A tryptophan in a loop marks this site on the target, ribosomal-protein-alanine acetyltransferase from Sutterella. Nearby lie strands bearing both oily and acidic side chains, and a stretch rich in tyrosine and arginine. No binder here has been made or tested; all structures and binding effects are computed.

Target: MRAGSPTIRPMTADDLDEVARLEHEVEVTPWSCSGFEDALTHHRRAVVLEDEGRIAAWAVLMPVVDETELLILGTAKAAQRKGFATALMRHEVDCARADGMVRMHLEVRASNAPAIGLYEKLGFERVGLRKGYYLVDGQREDAVLMCLEITKNGGEDAR

Starting binder: MLKEKIIEALEELIKKFPPGSRKQVRATMALYKVEFAYPHNLDPENEEDYEFYLEQVEELAKEAE

Modelled complex:
């Protein structure tokens, strides 16, 4: 019996004000509400994870042919360190695999050790660096480029 | 317009790569990022930010050679 389990669902226009507010509380370079609104348009996948009726995490992905890129992943300040980002990412990797995606890409600030650690535990590998990619308070910061090879369900067959 | 120059360069690279190839997919991802202004704190019409996009175009162009 599933009790208190989080729910993952598509982001909708009704979520935008809350997601933008939560994003502003936790991100160094937060997306605006209009940025999330744009993500509800063509070529992007936007999702939220709800826990106890509240948005706890959010993600936006951009699929192109058979590869996808994670554009943003955030966790509400009050919901951090509860495994929600990991849960949302595992769900989104499973969805990407089901959609025929063979790779998931991302870019992350070089100083964001918690996020890099999460991605490495999920199987992402570092594949490059973009010098000066992020502008933070007038200073440039490098982006670490990471990639997950999405394998078909070799170990998750018909149980 | 600086954004349009980057878009045009990426569109030409996309035409050069075999349809569905990894290089074409990567160039297409780069194109969508310019069109969507990702990351949102960068502006392809700002000359310093434009240089970042131009460097990415040049890297992709070398892969087409």
């Amino acid at each position: 019996m599933r009790a208190g389990s989080p729910t993952i669902r598509p982001m909708t226009a009704d979520d935008l004000d809350e997601v933008a507010r939560l994003e502003h509380e936790v991100e160094v370079t937060p997306w605006s509400c209009s940025g999330f609104e744009d993500a509800l348009t063509h070529h992007r996948r936007a999702v939220v994870l709800e826990d106890e009726g509240r948005i706890a995490a959010w993600a936006v992905l951009m699929p192109v042919v058979d590869e996808t890129e994670l554009l943003i992943l955030g966790t509400a300040k009050a919901a951090q360190r509860k495994g929600f980002a990991t849960a949302l990412m595992r769900h989104e990797v499973d969805c990407a695999r089901a959609d025929g995606m063979v790779r998931m890409h991302l870019e992350v600030r070089a100083s964001n050790a918690p996020a890099i650690g999460l991605y490495e535990k999920l199987g992402f590998e570092r594949v490059g660096l973009r010098k000066g990619y992020y502008l933070v308070d007038g200073q440039r910061e490098d982006a670490v480029l990471m990639c997950l090879e999405i394998t078909k369900n070799g170990g998750e067959d018909a149980r | 317009m600086l954004k349009e120059k980057i878009i045009e360069a990426l569109e030409e690279l996309i035409k050069k790569f075999p349809p569905g190839s990894r290089k074409q997919v990567r160039a297409t991802m780069a194109l969508y990022k310019v069109e969507f202004a990702y990351p949102h704190n960068l502006d392809p019409e700002n000359e310093e930010d434009y240089e970042f996009y131009l460097e990415q175009v040049e890297e992709l162009a070398k892969e087409a050679e």

The binder lays its second helix across the strands, while the following loop and third helix reach the target's Trp31 and Tyr133. Below, replaced residues are the binder's, and the residues they touch are the target's.

## Step 1: position 52

Asparagine goes in place of Phe52, a third-helix residue resting against the target's Tyr133. The binder is predicted to stick better than the starting design, and becomes the best design so far. Asn52 keeps that contact and hydrogen-bonds to the backbone of Lys131, which phenylalanine cannot do. That bond probably helps, though the pose also shifts.

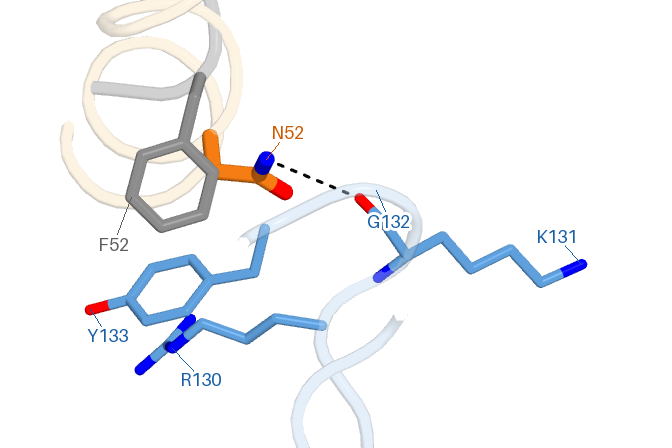
Asparagine (orange) in place of Phe52 (gray), with target Arg130, Lys131 and Tyr133 (blue). Here and below, any dashes link polar atoms that lie close in one sampled model; the text counts only contacts that most of the models share.

## Step 2: positions 29, 38 and 46

Histidine goes in place of second-helix Met29, which touches Met62, Val64, Glu67, Thr68 and His105. In the loop, proline replaces Tyr38, which meets Trp31, Arg44, Met62 and Leu71, and tyrosine replaces the peripheral Asn46. The predicted grip is far looser. His29 bonds to Glu67's backbone but loses His105, while Pro38 only grazes Trp31. Lost packing may be responsible, but no replacement is isolated.

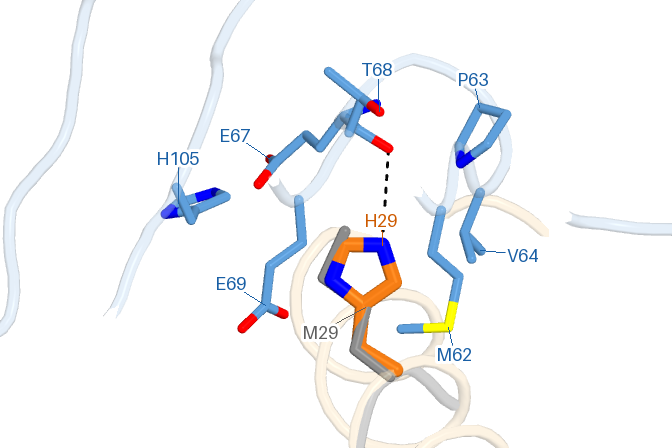
Histidine in place of Met29, near target Met62, Val64, Glu67 and Thr68.

## Step 3: position 32

Leucine goes in place of Tyr32, which lies against Arg44, Met62 and Val64 from the second helix. The change is modelled as roughly neutral for binding, and is not kept. Leu32 retains only Met62, suggesting that the ring's wider reach adds little.

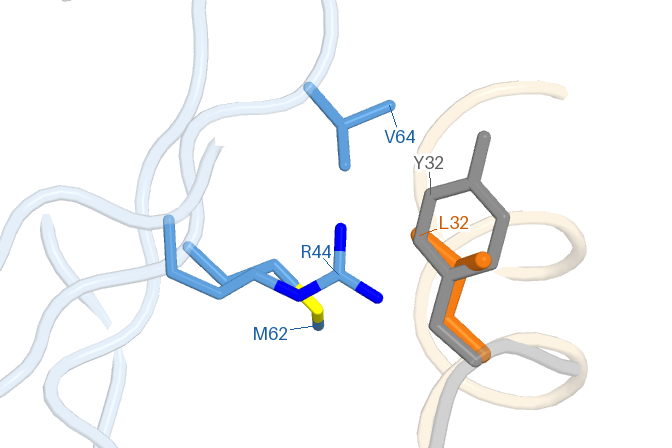
Leucine in place of Tyr32, with target Arg44, Met62 and Val64.

## Step 4: position 39

Alanine goes in place of the loop's Pro39, which just brushes Thr29, Trp31 and Leu71. Predicted affinity falls relative to the best design so far. Ala39 makes no lasting contact, and the binder's His40 leaves the target's Tyr133 and Tyr134. Proline's rigid ring may hold the loop in shape.

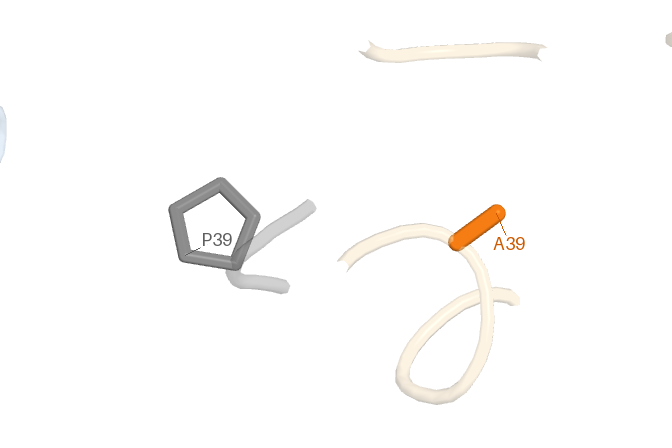
Alanine in place of Pro39, with the old binder laid onto the new pose and no target residue close enough to draw.

## Step 5: position 53

Arginine goes in place of third-helix Tyr53, which touches and hydrogen-bonds to the target's Tyr133. It would seem from the prediction that this leaves affinity far lower. Arg53 keeps both interactions, so its own contacts do not explain the drop, although the binder's loop loses some hold.

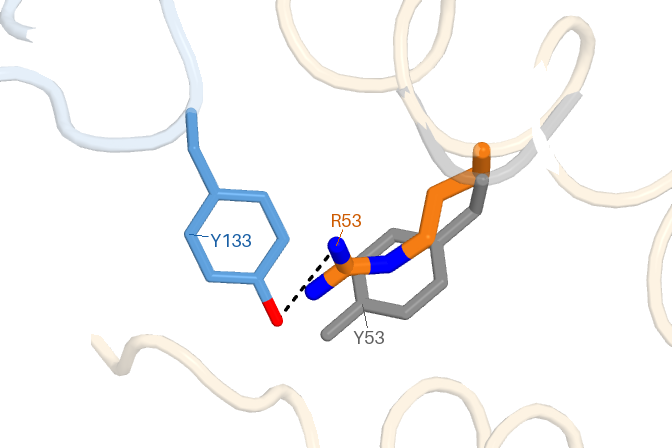
Arginine in place of Tyr53, beside target Tyr133.

## Step 6: position 53

Valine goes in place of the same Tyr53, partner of the target's Tyr133. This binder is predicted to stick far worse than the best design so far. Val53 has no persistent target contact, and the binder's His40 again leaves Tyr133.

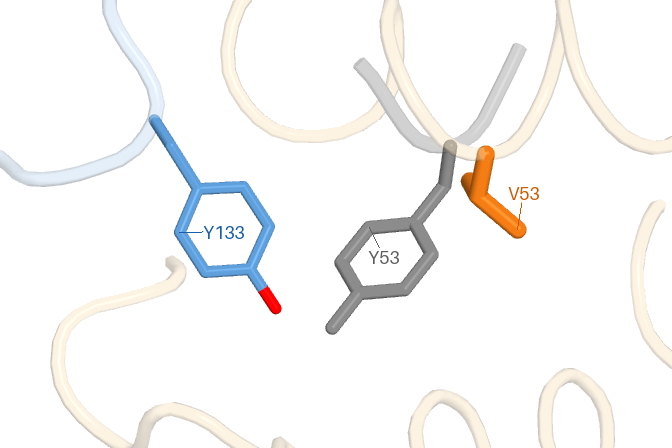
Valine in place of Tyr53, with target Tyr133.

## Step 7: position 53

Leucine now goes in place of Tyr53, opposite the target's Tyr133. The computed grip is far looser. Leu53 merely skims Arg130. Arginine, valine and leucine all separate the binder's His40 from Tyr133, so tyrosine may support the neighbouring loop.

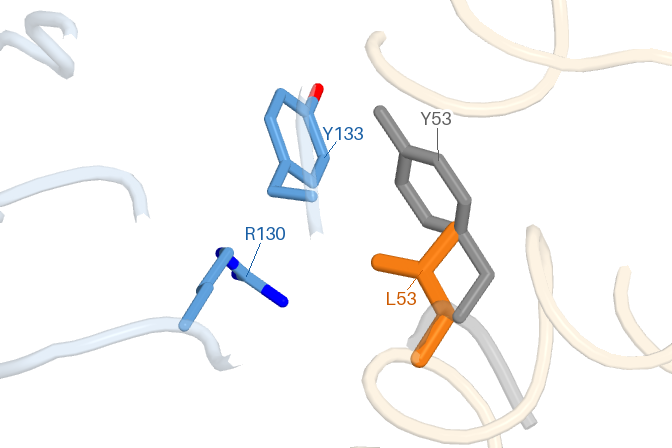
Leucine in place of Tyr53, with target Arg130 and Tyr133.

## Step 8: positions 38, 46 and 56

Leucine goes in place of Tyr38, which spans Trp31, Arg44, Met62 and Leu71. Alanine replaces the lightly engaged Asn46, and glutamate replaces third-helix Gln56, which hydrogen-bonds to Arg130. The combination is predicted to hurt binding. Glu56 gains a salt bridge to Arg130, but Leu38 keeps only Trp31 and Ala46 touches nothing steadily. The losses may outweigh the new charge pair.

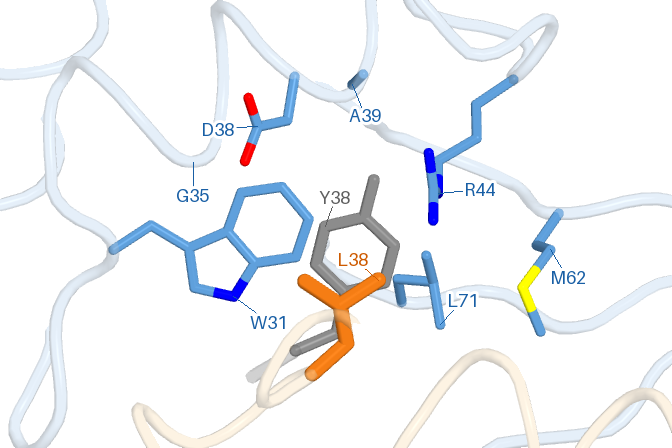
Leucine in place of Tyr38, with target Trp31, Arg44, Met62 and Leu71.

## Step 9: position 29

Tryptophan goes in place of Met29, which nestles among Met62, Val64, Glu67, Thr68 and His105. Modelled affinity falls steeply. Trp29 keeps these neighbours, adds Glu69 and bonds to Met62's backbone, yet the binder's Arg22 and Val25 lose contacts. The bulky ring perhaps disturbs how the helix sits.

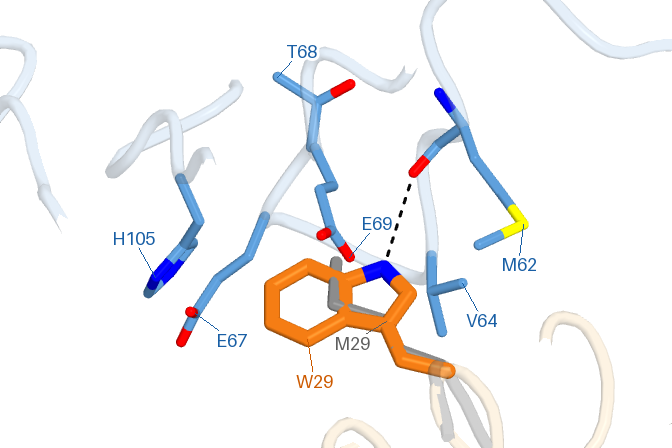
Tryptophan in place of Met29, among target Met62, Val64, Glu69 and His105.

## Step 10: position 29

Glutamine goes in place of Met29, in the same patch around Met62, Val64 and His105. Affinity would seem, by computation, to end up lower. Gln29 reaches only Met62 and Val64. Though similar in length, its polar amide probably fits this surface less well than methionine's oily tip.

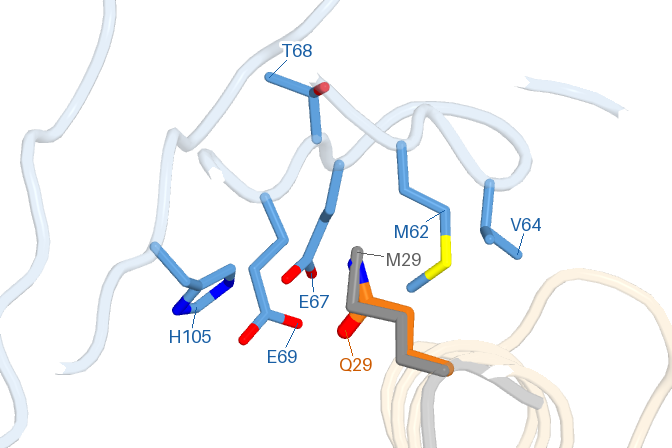
Glutamine in place of Met29, with target Met62, Val64 and His105.

## Step 11: positions 22, 49 and 53

Lysine goes in place of second-helix Arg22, which forms a salt bridge with Glu67. Phenylalanine replaces both third-helix Asp49, paired with Arg140, and Tyr53, bonded to Tyr133. The binder is expected to stick far worse. Both salt bridges and the hydrogen bond vanish, while Lys22 remains near the like-charged Arg103. Both new rings touch Tyr133, apparently without compensating.

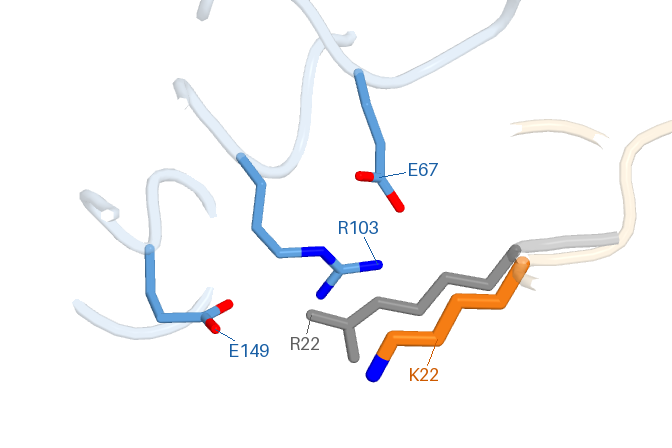
Lysine in place of Arg22, with target Glu67 and Arg103.

## Step 12: positions 38, 39 and 48

Lysine goes in place of Tyr38, neighbour to Trp31 and Leu71; isoleucine replaces Pro39, which brushes the same residues; and glycine replaces third-helix Glu48, which lies against Arg140. The predicted grip is much looser. Ile39 engages Trp31, but Lys38 only grazes Ser34 and Gly48 scarcely reaches Arg140. Losing the aromatic ring and adding flexibility could both contribute.

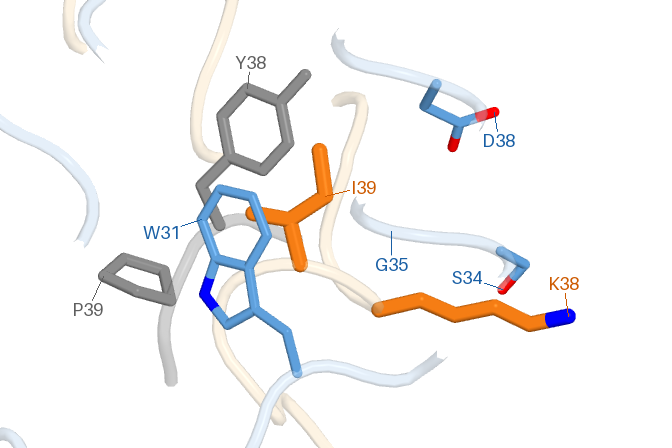
Lysine and isoleucine in place of Tyr38 and Pro39, near target Trp31 and Ser34, with the old binder laid onto the new pose.

## Step 13: positions 25, 33 and 52

On the second helix, serine goes in place of Val25, which touches Val64, Val65 and Glu67, and arginine replaces Lys33, salt-bridged to Glu69 and Glu107. Isoleucine replaces Asn52, bonded to Lys131's backbone. The change is predicted to hurt binding badly. No reliable pose emerges, so the new contacts and the cause remain unknown.

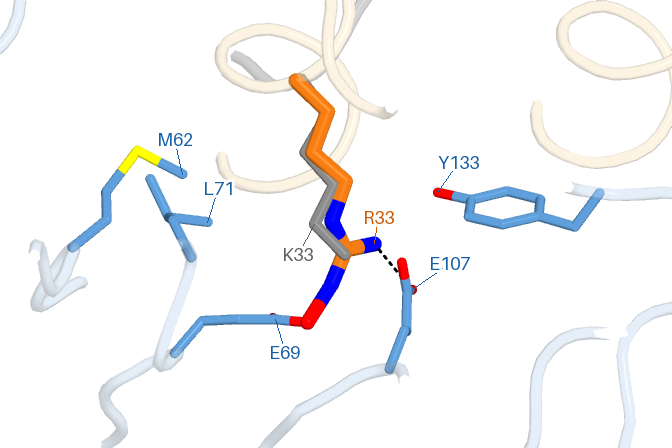
Arginine in place of Lys33, with target Glu69 and Glu107.

## Step 14: position 29

Lysine goes in place of Met29, whose neighbours include Met62, Val64 and His105. Computed affinity falls relative to the best design so far. The pose shifts, and Lys29 leaves those residues for salt bridges with Glu69 and Glu107. Charge pairing seems a poor substitute for methionine's snug fit.

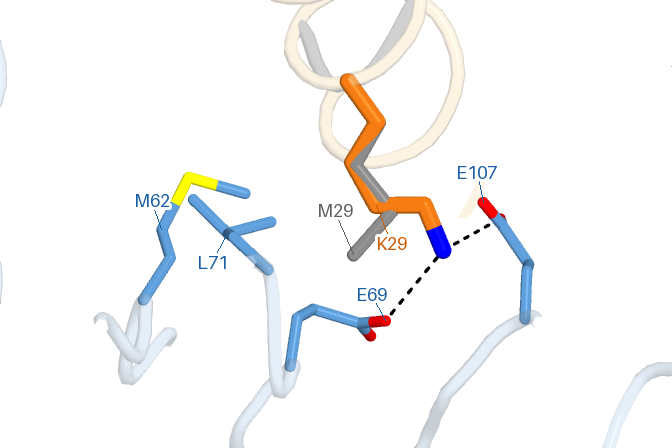
Lysine in place of Met29, near target Glu69 and Glu107, with the old binder laid onto the new pose.

## Step 15: positions 24, 25 and 36

Along the second helix, tyrosine goes in place of Gln24, which has no regular partner; isoleucine replaces Val25, against Val64, Val65 and Glu67; and methionine replaces Phe36, against His42. The prediction leaves affinity higher, making this the best design so far. Tyr24 reaches Val65, Ile25 keeps valine's partners, and Met36 meets Trp31 and Leu71. Broader hydrophobic contact is a likely reason, though credit cannot be divided. The binder's Tyr53 loses its hydrogen bond to Tyr133, so that bond appears dispensable.

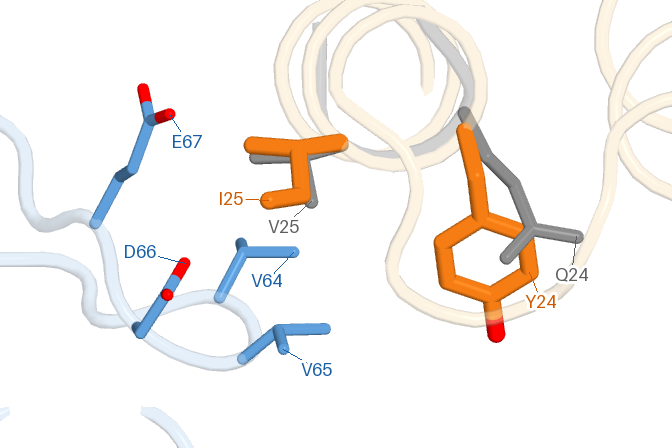
Isoleucine and tyrosine in place of Val25 and Gln24, beside target Val64, Val65 and Glu67.

## Step 16: positions 25, 38 and 48

Valine returns in place of Ile25, against Val64, Val65 and Glu67. Methionine replaces Tyr38, which now hydrogen-bonds to Leu71's backbone, and alanine replaces Glu48, now salt-bridged to Arg140. The binder is predicted to stick worse than the best design so far. Val25 keeps its neighbours and Met38 still touches Trp31 and Leu71, but the hydrogen bond and salt bridge disappear, plausibly explaining the decline.

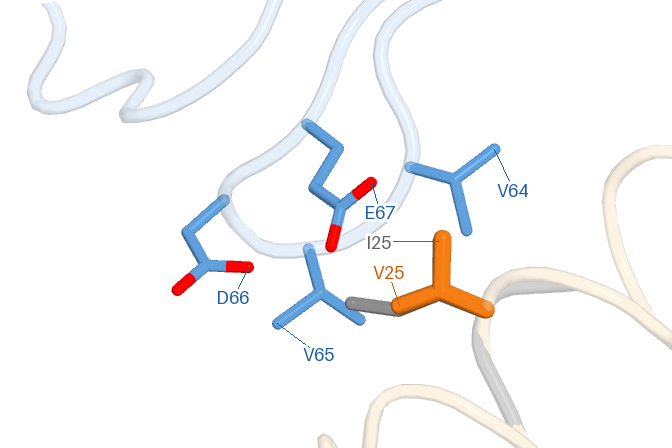
Valine in place of Ile25, with target Val64, Val65 and Glu67.

## Step 17: positions 24, 29 and 49

Phenylalanine goes in place of Tyr24, beside Val65; leucine replaces Met29, which reaches from Met62 to His105; and proline replaces Asp49, paired with Arg140. The modelled grip is far looser. Phe24 holds Val65, but branched Leu29 touches only Val64, and Pro49 forfeits the salt bridge. Either loss could matter.

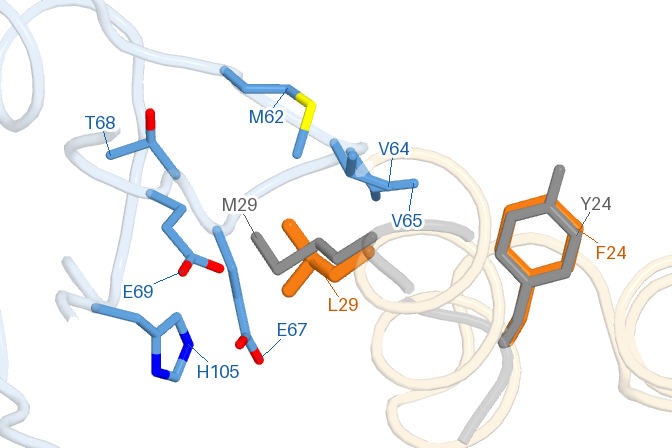
Leucine and phenylalanine in place of Met29 and Tyr24, with target Met62, Val64 and Val65.

## Step 18: positions 22, 24 and 38

Tyrosine goes in place of Arg22, paired with Glu67; arginine replaces Tyr24, beside Val65; and phenylalanine replaces Tyr38, bonded to Leu71's backbone. The change is computed to hurt binding greatly. Tyr22 touches Glu67 without a salt bridge, Arg24 finds no stable partner, and Phe38, lacking the hydroxyl, keeps only Trp31. The cost may be shared.

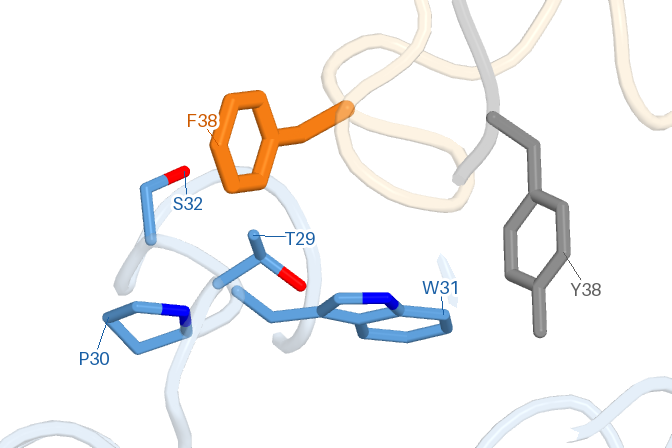
Phenylalanine in place of Tyr38, near target Trp31, with the old binder laid onto the new pose.

## What this target wants

The overall best design comes from step 15 and carries Tyr24, Ile25, Met36 and Asn52. It is predicted to bind far better than the start, with a confidently modelled interface.

Final binder: MLKEKIIEALEELIKKFPPGSRKYIRATMALYKVEMAYPHNLDPENEEDYENYLEQVEELAKEAE

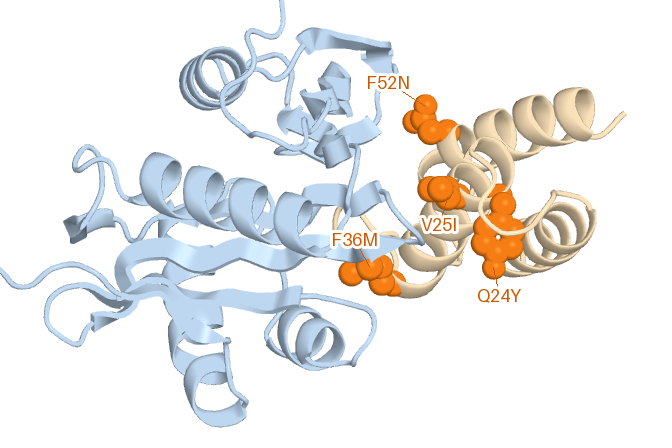
The final complex, with the target pale blue, the binder pale orange and the changed side chains as orange spheres.

The predictions favor a hydrophobic second-helix face over the target's Met62, Val64 and Val65, centred on the binder's slender Met29 and extended by Tyr24 and Ile25. Position 32 tolerates leucine. The binder's Met36 and Tyr38 cover the target's Trp31 and Leu71, with Pro39 probably bracing the loop. Near the target's Tyr133, the predictions favor asparagine at binder position 52, bonding to backbone, and tyrosine at 53, perhaps as structural support.

They also appear to favor complementary charges, although these change only in combinations: binder Arg22 against target Glu67, Lys33 against Glu69 and Glu107, and Glu48 and Asp49 against Arg140. They argue against bulky, polar or charged residues at 29, against replacing Pro39 or Tyr53 and, less certainly, Tyr38, and against trading a close fit for an extra salt bridge.